Side-chain changes in a nanobody modelled against an Enterococcus DUF5839 family protein

A tyrosine on a helix marks the site studied here on the target, a DUF5839 family protein from Enterococcus, or possibly one domain of it. All structures and outcomes were computed, with each effect inferred by comparing predicted complexes, and none was measured.

Target sequence: NLTNHKIQKNELLNKLYPENAIKAHFGDANHMYSWFIPKRFRGKINAGDQVKVLNRNSTDVVMITDIYVEDEDIIKYMKPVIKLVNKNKGTRGAS

Starting nanobody sequence: DVQLVESGGGLVQPGGSLRLSCAASESIFGINVMAWYRQGPGEQRELVAVINDEGGTGYADSVKGRFTISRDNAKNMVYLLMSNLRPEDTAVYYCNRVGQSPWGQGTQVTVSS

In silico complex, binder last:
């Protein structure tokens, strides 16, 4: 029963917020990179937002230019968005 | 800004092998996911293989056990080693950074007896 409710909730979430990946850049750089959007952040991220992401050597803040739907077989090899950044204060403590 | 040029395609008999190369114009060291795709005549482009910057790899079911993706960051290269080729592998093959455009011209692979 709980499993059935979770499945229904996930299906609704995917229907309302199908975008599961971002395209973003570091600072003023013009090279674009992609990260996946964990379910806890679905519907909470928009183009123009800043987010903290996992990178190979560290965590980094990136500027989102687009959100999009990526193939689930690719998603599992991508690194995640890890934190939403508060634009007004640059707060780091929210989770 | 990063341009990718695919090469290594050709005509091959069923059961044969080819190695495709993807040369990048700039360093790919910081690019976390690279992939090979293919598009047959009248078909949509489909994912074939993926490799992340930590060496994790994935494959479409249709090519598992026959194709191997690899990357050499020092040479700015990604490779697709294709073995035991079949007529249904006939397609233009493209290399790309996941989630990015534009696409290159691709390299034609034709498997025909």
């Amino acid at each position: 029963n709980l499993t059935n409710h979770k499945i229904q909730k996930n299906e609704l979430l995917n229907k309302l917020y199908p975008e599961n990946a971002i395209k973003a850049h570091f600072g003023d750089a013009n090279h674009m990179y992609s990260w996946f959007i964990p379910k806890r952040f679905r519907g909470k991220i928009n183009a123009g937002d800043q987010v903290k992401v996992l990178n190979r050597n560290s965590t980094d803040v990136v500027m989102i230019t687009d959100i999009y739907v990526e193939d689930e077989d690719i998603i599992k090899y991508m690194k995640p968005v890890i934190k939403l950044v508060n634009k007004n204060k640059g707060t780091r403590g929210a989770s | 800004d990063v341009q990718l040029v695919e090469s290594g395609g050709g005509l091959v008999q069923p059961g044969g092998s080819l190695r495709l190369s993807c040369a990048a114009s700039e360093s790919i060291f910081g690019i976390n996911v690279m992939a090979w795709y293919r598009q047959g005549p009248g078909e949509q482009r489909e994912l074939v293989a993926v490799i992340n910057d930590e060496g994790g790899t994935g494959y479409a079911d249709s090519v598992k056990g026959r194709f191997t993706i690899s990357r050499d960051n020092a040479k700015n290269m990604v490779y697709l080693l294709m073995s035991n080729l079949r007529p249904e592998d006939t397609a233009v093959y493209y290399c790309n950074r996941v989630g990015q455009s534009p696409w290159g011209q691709g390299t034609q692979v034709t498997v025909s007896s």

Numbering is sequential along each chain. In the starting model, the nanobody's CDR2 lay against that tyrosine, target Tyr77, while CDR1 and CDR3 reached the stretch from target His31 to Ser34. Each variant was made from and compared with the current lead, initially the starting design.

Changing Asn52 to Asp and Asp53 to Glu in CDR2, with Gly99 to Ile in CDR3, was predicted to impair binding severely. Asn52 had hydrogen-bonded to the backbone of target Tyr77, Asp53 had formed a salt bridge with target Lys79, and the Gly99 backbone had bonded to target Lys23. No reliable pose emerged, and the loss could not be assigned to any one change.

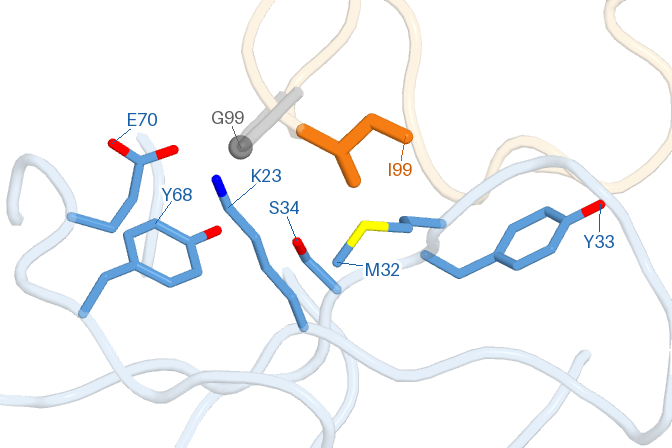
Gly99 to Ile near target Lys23, Ser34 and Glu70, with the old residue in gray, the new in orange and the target in blue. Only one of the repeated predictions is pictured each time, with dashes for its possible hydrogen bonds; the text counts only contacts that most of the models share.

With Glu26 to Lys and Phe29 to Met in CDR1 and Gln100 to Arg in CDR3, predicted affinity was lower. The original residues had hydrogen-bonded to target His31, rested on target Arg56 and touched target Met32, respectively. The pose was uncertain, but added positive charge may have suited a site bearing lysines and arginine poorly.

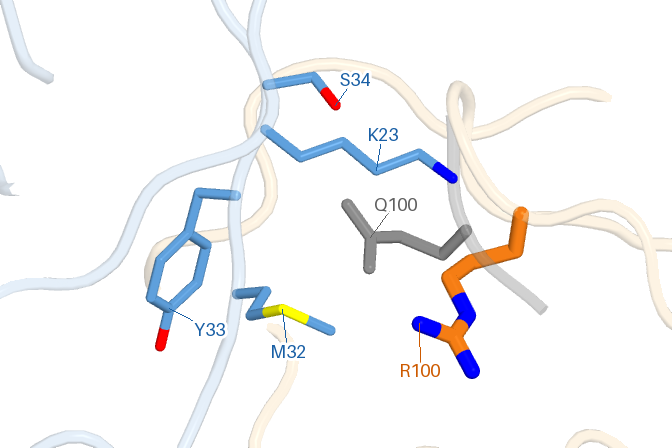
Gln100 to Arg beside target Lys23, Met32, Tyr33 and Ser34.

A CDR2 variant combining Asp53 to Ser with Gly56 to Glu was predicted to bind worse. Serine could not preserve the salt bridge to target Lys79, and glutamate added bulk where glycine had only grazed target Tyr77. Either could have mattered, and the model gave no dependable arrangement.

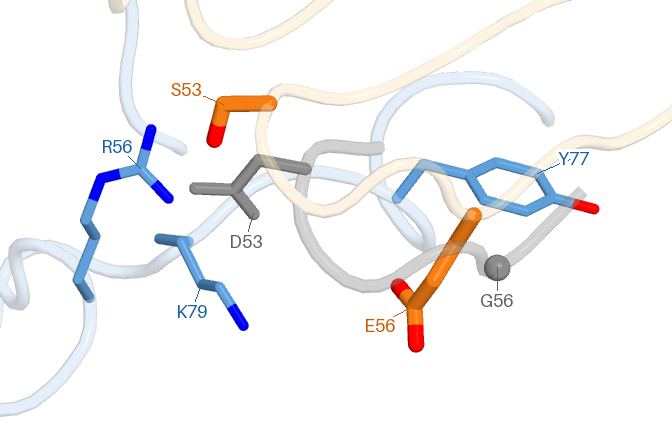
Asp53 to Ser and Gly56 to Glu with target Arg56, Tyr77 and Lys79.

Gly58 to Lys, alone in CDR2, was predicted to diminish binding sharply. The glycine had made only glancing contact with target Tyr77. The variant could not be placed with confidence, but the result suggested that this position needed glycine's small size or backbone freedom.

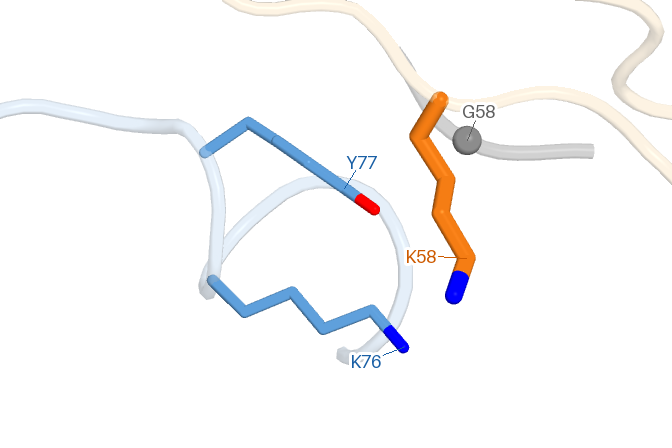
Gly58 to Lys near target Lys76 and Tyr77.

Asn32 to Gln in CDR1 left predicted affinity about the same. Asparagine had hydrogen-bonded to the backbone of target Ser34, whereas the longer glutamine bonded to target Asn55 and lay against Trp35 and Lys79. Elsewhere, the nanobody's Gly58 gained a backbone bond to target Tyr77 and its Val98 lost one to target Ser34. Gains and losses apparently balanced, and the change was not kept.

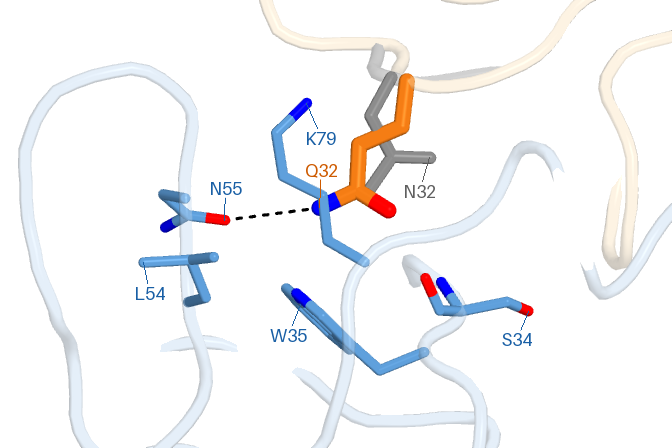
Asn32 to Gln among target Ser34, Trp35, Asn55 and Lys79.

The CDR2 pair Val50 to Trp and Asp53 to Tyr was predicted to bind far worse. Val50 had sat against target Tyr77, where tryptophan may have been a poor fit, and tyrosine removed the charge that paired with target Lys79. Without a trustworthy pose, these explanations remained tentative.

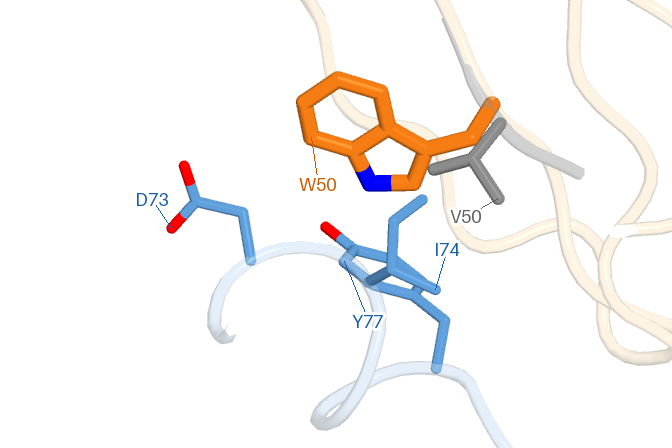
Val50 to Trp beside target Asp73, Ile74 and Tyr77.

Predicted affinity was much lower after Glu26 to Tyr and Val33 to Tyr in CDR1 were combined with Gly58 to Ile in CDR2. Glu26 had bonded to target His31, and Val33 had nestled against target Met78. No clear pose was found. Replacing Gly58 might have sufficed, given the lysine result, although a ring at position 33 could also have crowded the interface.

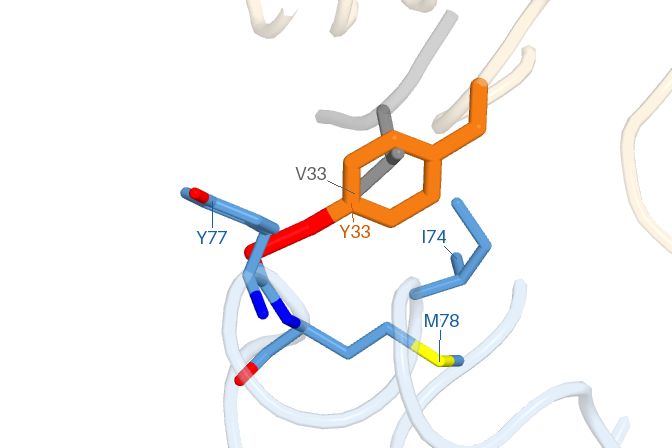
Val33 to Tyr facing target Ile74, Tyr77 and Met78.

Gly30 to Arg, Val50 to Ala and Gly99 to Asn, one in each CDR, were together predicted to weaken binding greatly. Gly30 had brushed target Tyr33. Alanine offered less surface to target Tyr77, and asparagine added a side chain where the backbone had approached target Lys23. The complex was too uncertain to separate these effects.

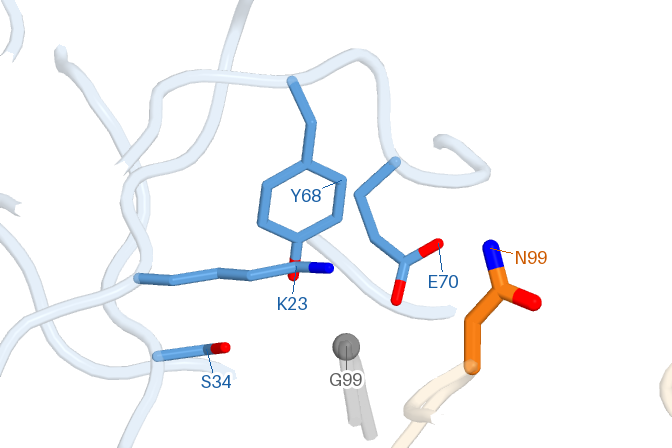
Gly99 to Asn laid onto the earlier design's pose, near target Lys23, Ser34, Tyr68 and Glu70.

Ile28 to Asp and Ile31 to Leu in CDR1, with Thr57 to Gln in CDR2, were predicted to improve binding. Ile28 had lacked a stable partner, whereas aspartate touched and hydrogen-bonded to target His31. Leu31 preserved the packing on target Tyr33, and Gln57 the backbone bond to target Tyr77. The nanobody's Asn32 also gained contact with target Tyr33, and its Asp53 a backbone bond to target Arg56. Engaging more of the target plausibly helped, although no change was isolated. All three entered the current lead.

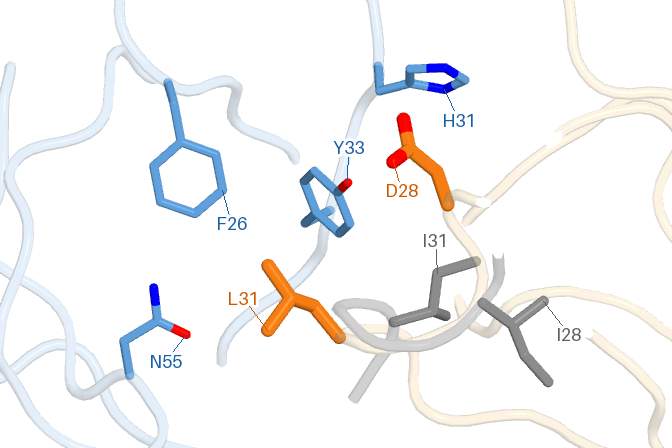
Ile31 to Leu and Ile28 to Asp with target Phe26, His31, Tyr33 and Asn55.

Val98 to Tyr in CDR3 was predicted to bind much more weakly. Valine had fitted against target Glu70, Ile74 and Met78 while its backbone bonded to target Ser34. No credible pose remained, probably because a space suited to a compact side chain could not accommodate a ring.

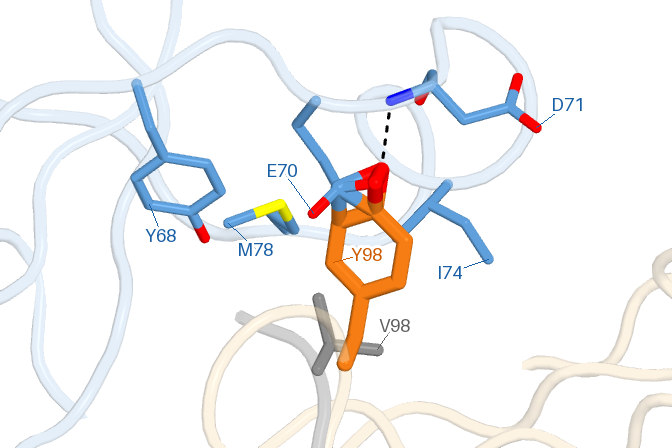
Val98 to Tyr among target Tyr68, Glu70, Ile74 and Met78.

Asp28 to His in CDR1 made no appreciable difference to predicted binding. Histidine still touched target His31 but lacked the hydrogen bond, which suggested that this bond contributed little. Asp28 was retained.

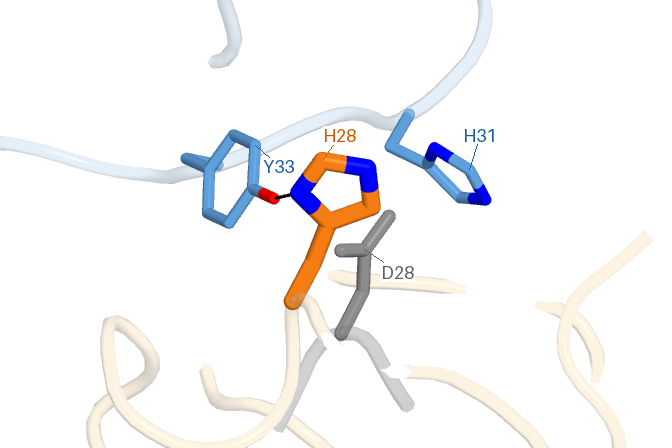
Asp28 to His beside target His31 and Tyr33.

Asn32 to His in CDR1 together with Gln100 to Leu in CDR3 was predicted to boost binding. Histidine stayed against target Tyr33, as asparagine had. Gln100 had touched target Met32 and, in the current lead, hydrogen-bonded to Ser34; leucine gave up that bond but contacted target Lys23, Met32 and Tyr33. The nanobody's Gly99 gained a backbone bond to target Glu70, while its Val98 lost contact with that residue. Broader nonpolar packing was a plausible cause, but the changes were not tested separately. Both were carried forward.

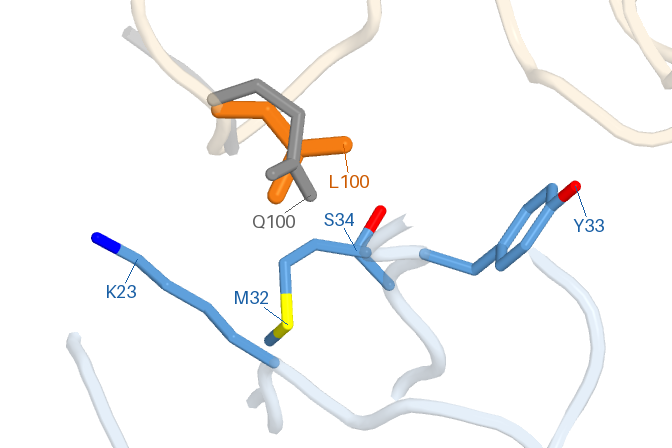
Gln100 to Leu with target Lys23, Met32, Tyr33 and Ser34.

A variant carrying Ser27 to Asp in CDR1, Val50 to Thr in CDR2 and Gly99 to Thr in CDR3 was predicted to bind far worse. Ser27 had only skimmed target His31. Threonine put a hydroxyl where Val50 had met target Tyr77, and added branching where the Gly99 backbone had bonded to target Lys23 and Glu70. The pose was unresolved, as was each change's share.

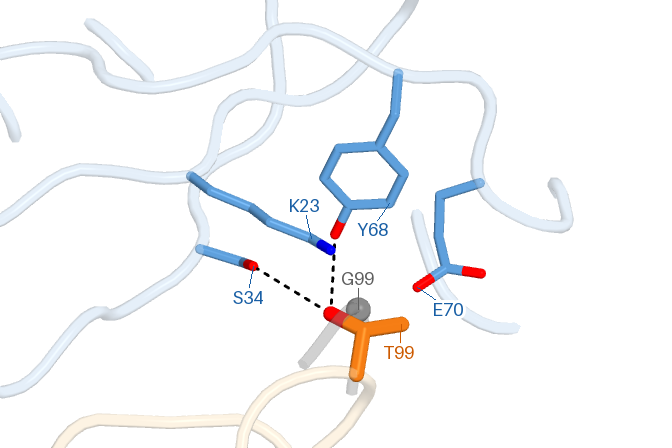
Gly99 to Thr near target Lys23, Ser34, Tyr68 and Glu70.

Val33 to Ile in CDR1 was predicted to impair binding markedly. In the current lead, valine touched target Tyr77 and Met78, but isoleucine kept only Met78. The nanobody also lost the contact of framework Tyr37 with target Ile74 and the bond from Gly99 to target Glu70. One extra carbon seemed enough to unsettle a close fit.

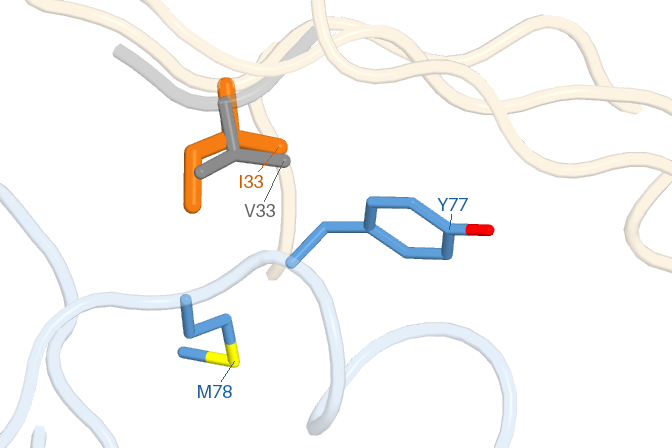
Val33 to Ile against target Tyr77 and Met78.

With Asn52 to Ser in CDR2, the nanobody was predicted to bind more tightly. Serine remained against target Tyr77 but lost asparagine's hydrogen bond to its backbone. The contacts did not explain the gain, although a smaller residue may have sat more easily there. This variant became the current lead.

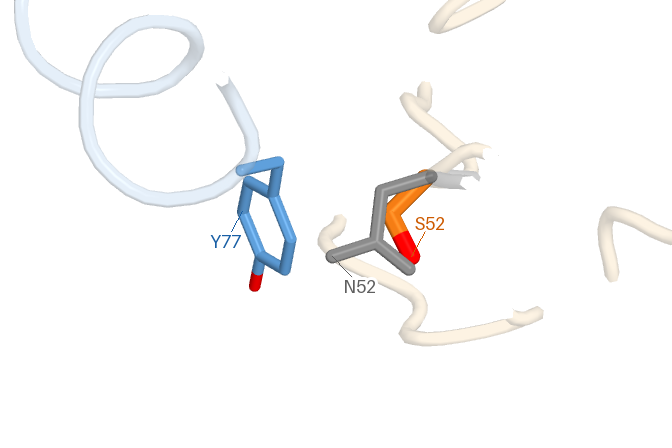
Asn52 to Ser beside target Tyr77.

Asp53 to Leu in CDR2 with Gly99 to Asp in CDR3 gave much lower predicted affinity. Leucine could not pair with target Lys79, and aspartate brought bulk and negative charge to a position whose backbone had bonded to target Lys23 and Glu70. Either might explain why no settled pose was obtained.

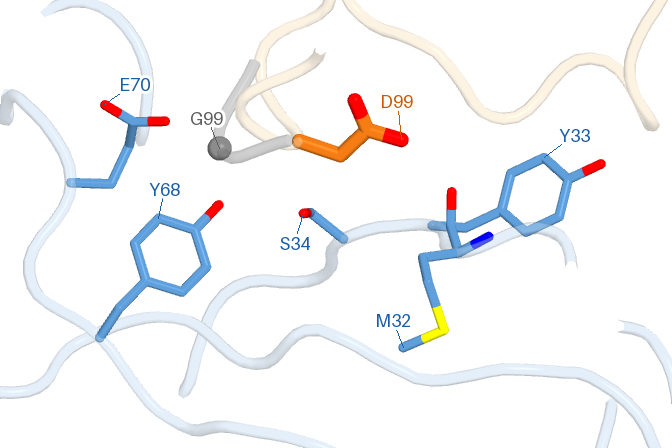
Gly99 to Asp near target Ser34, Tyr68 and Glu70.

Val98 to Phe and Leu100 to Tyr, both in CDR3, were predicted to diminish binding greatly. Valine had lain against target Ile74 and Met78, and leucine against target Lys23, Met32 and Tyr33. The pose was unreliable, but the outcome echoed that of tyrosine at position 98, consistent with too little room for a ring. The effect at position 100 remained unknown.

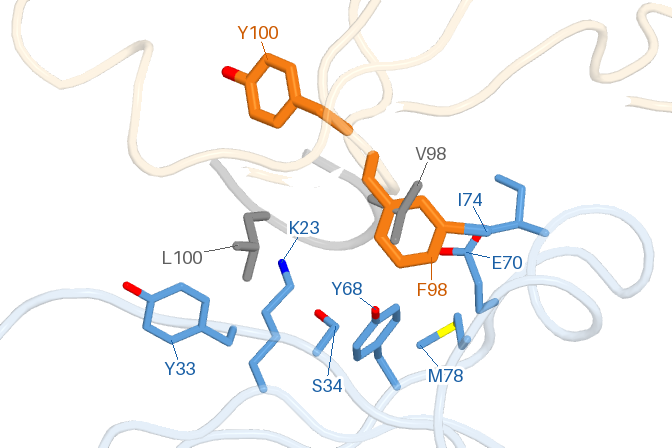
Val98 to Phe and Leu100 to Tyr with target Lys23, Tyr33, Ile74 and Met78.

The best design overall carried Ile28 to Asp, Ile31 to Leu, Asn32 to His, Asn52 to Ser, Thr57 to Gln and Gln100 to Leu. It was predicted to bind far better than the starting nanobody, with moderate confidence in the interface. In this model, Asp28 hydrogen-bonded to target Tyr33 instead of His31.

Final nanobody sequence: DVQLVESGGGLVQPGGSLRLSCAASESDFGLHVMAWYRQGPGEQRELVAVISDEGGQGYADSVKGRFTISRDNAKNMVYLLMSNLRPEDTAVYYCNRVGLSPWGQGTQVTVSS

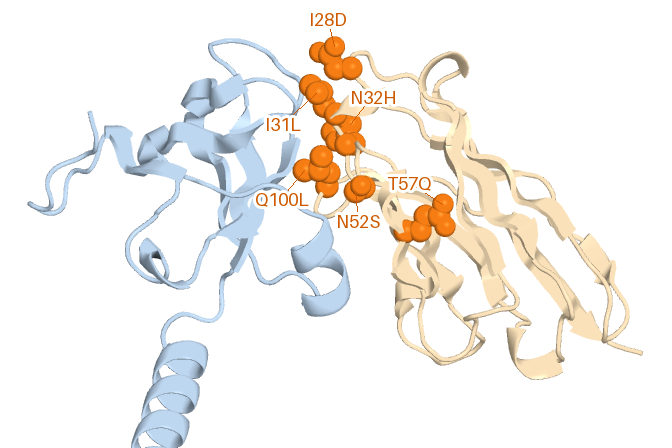
The final complex, with the target in pale blue, the nanobody in pale orange and side chains that differ from the start as orange spheres.

The predictions favored compact side chains against target Ile74, Tyr77 and Met78: valine at nanobody positions 33 and 98, serine at 52 and glycine at 58, each supported by a single-change variant. Framework Tyr37 and Leu47 also covered target Ile74. Around target Tyr33, the favored combination was Asp28, Leu31, His32 and a nonpolar Leu100, while the acidic Asp53 and Glu54 paired with target Lys79. Every variant replacing the nanobody's Val50, Asp53 or Gly99 had lower predicted affinity, though always alongside other changes, so keeping them was the cautious choice. The models argued most clearly against enlarging Val33, placing a ring at position 98, or adding a bulky side chain at Gly58.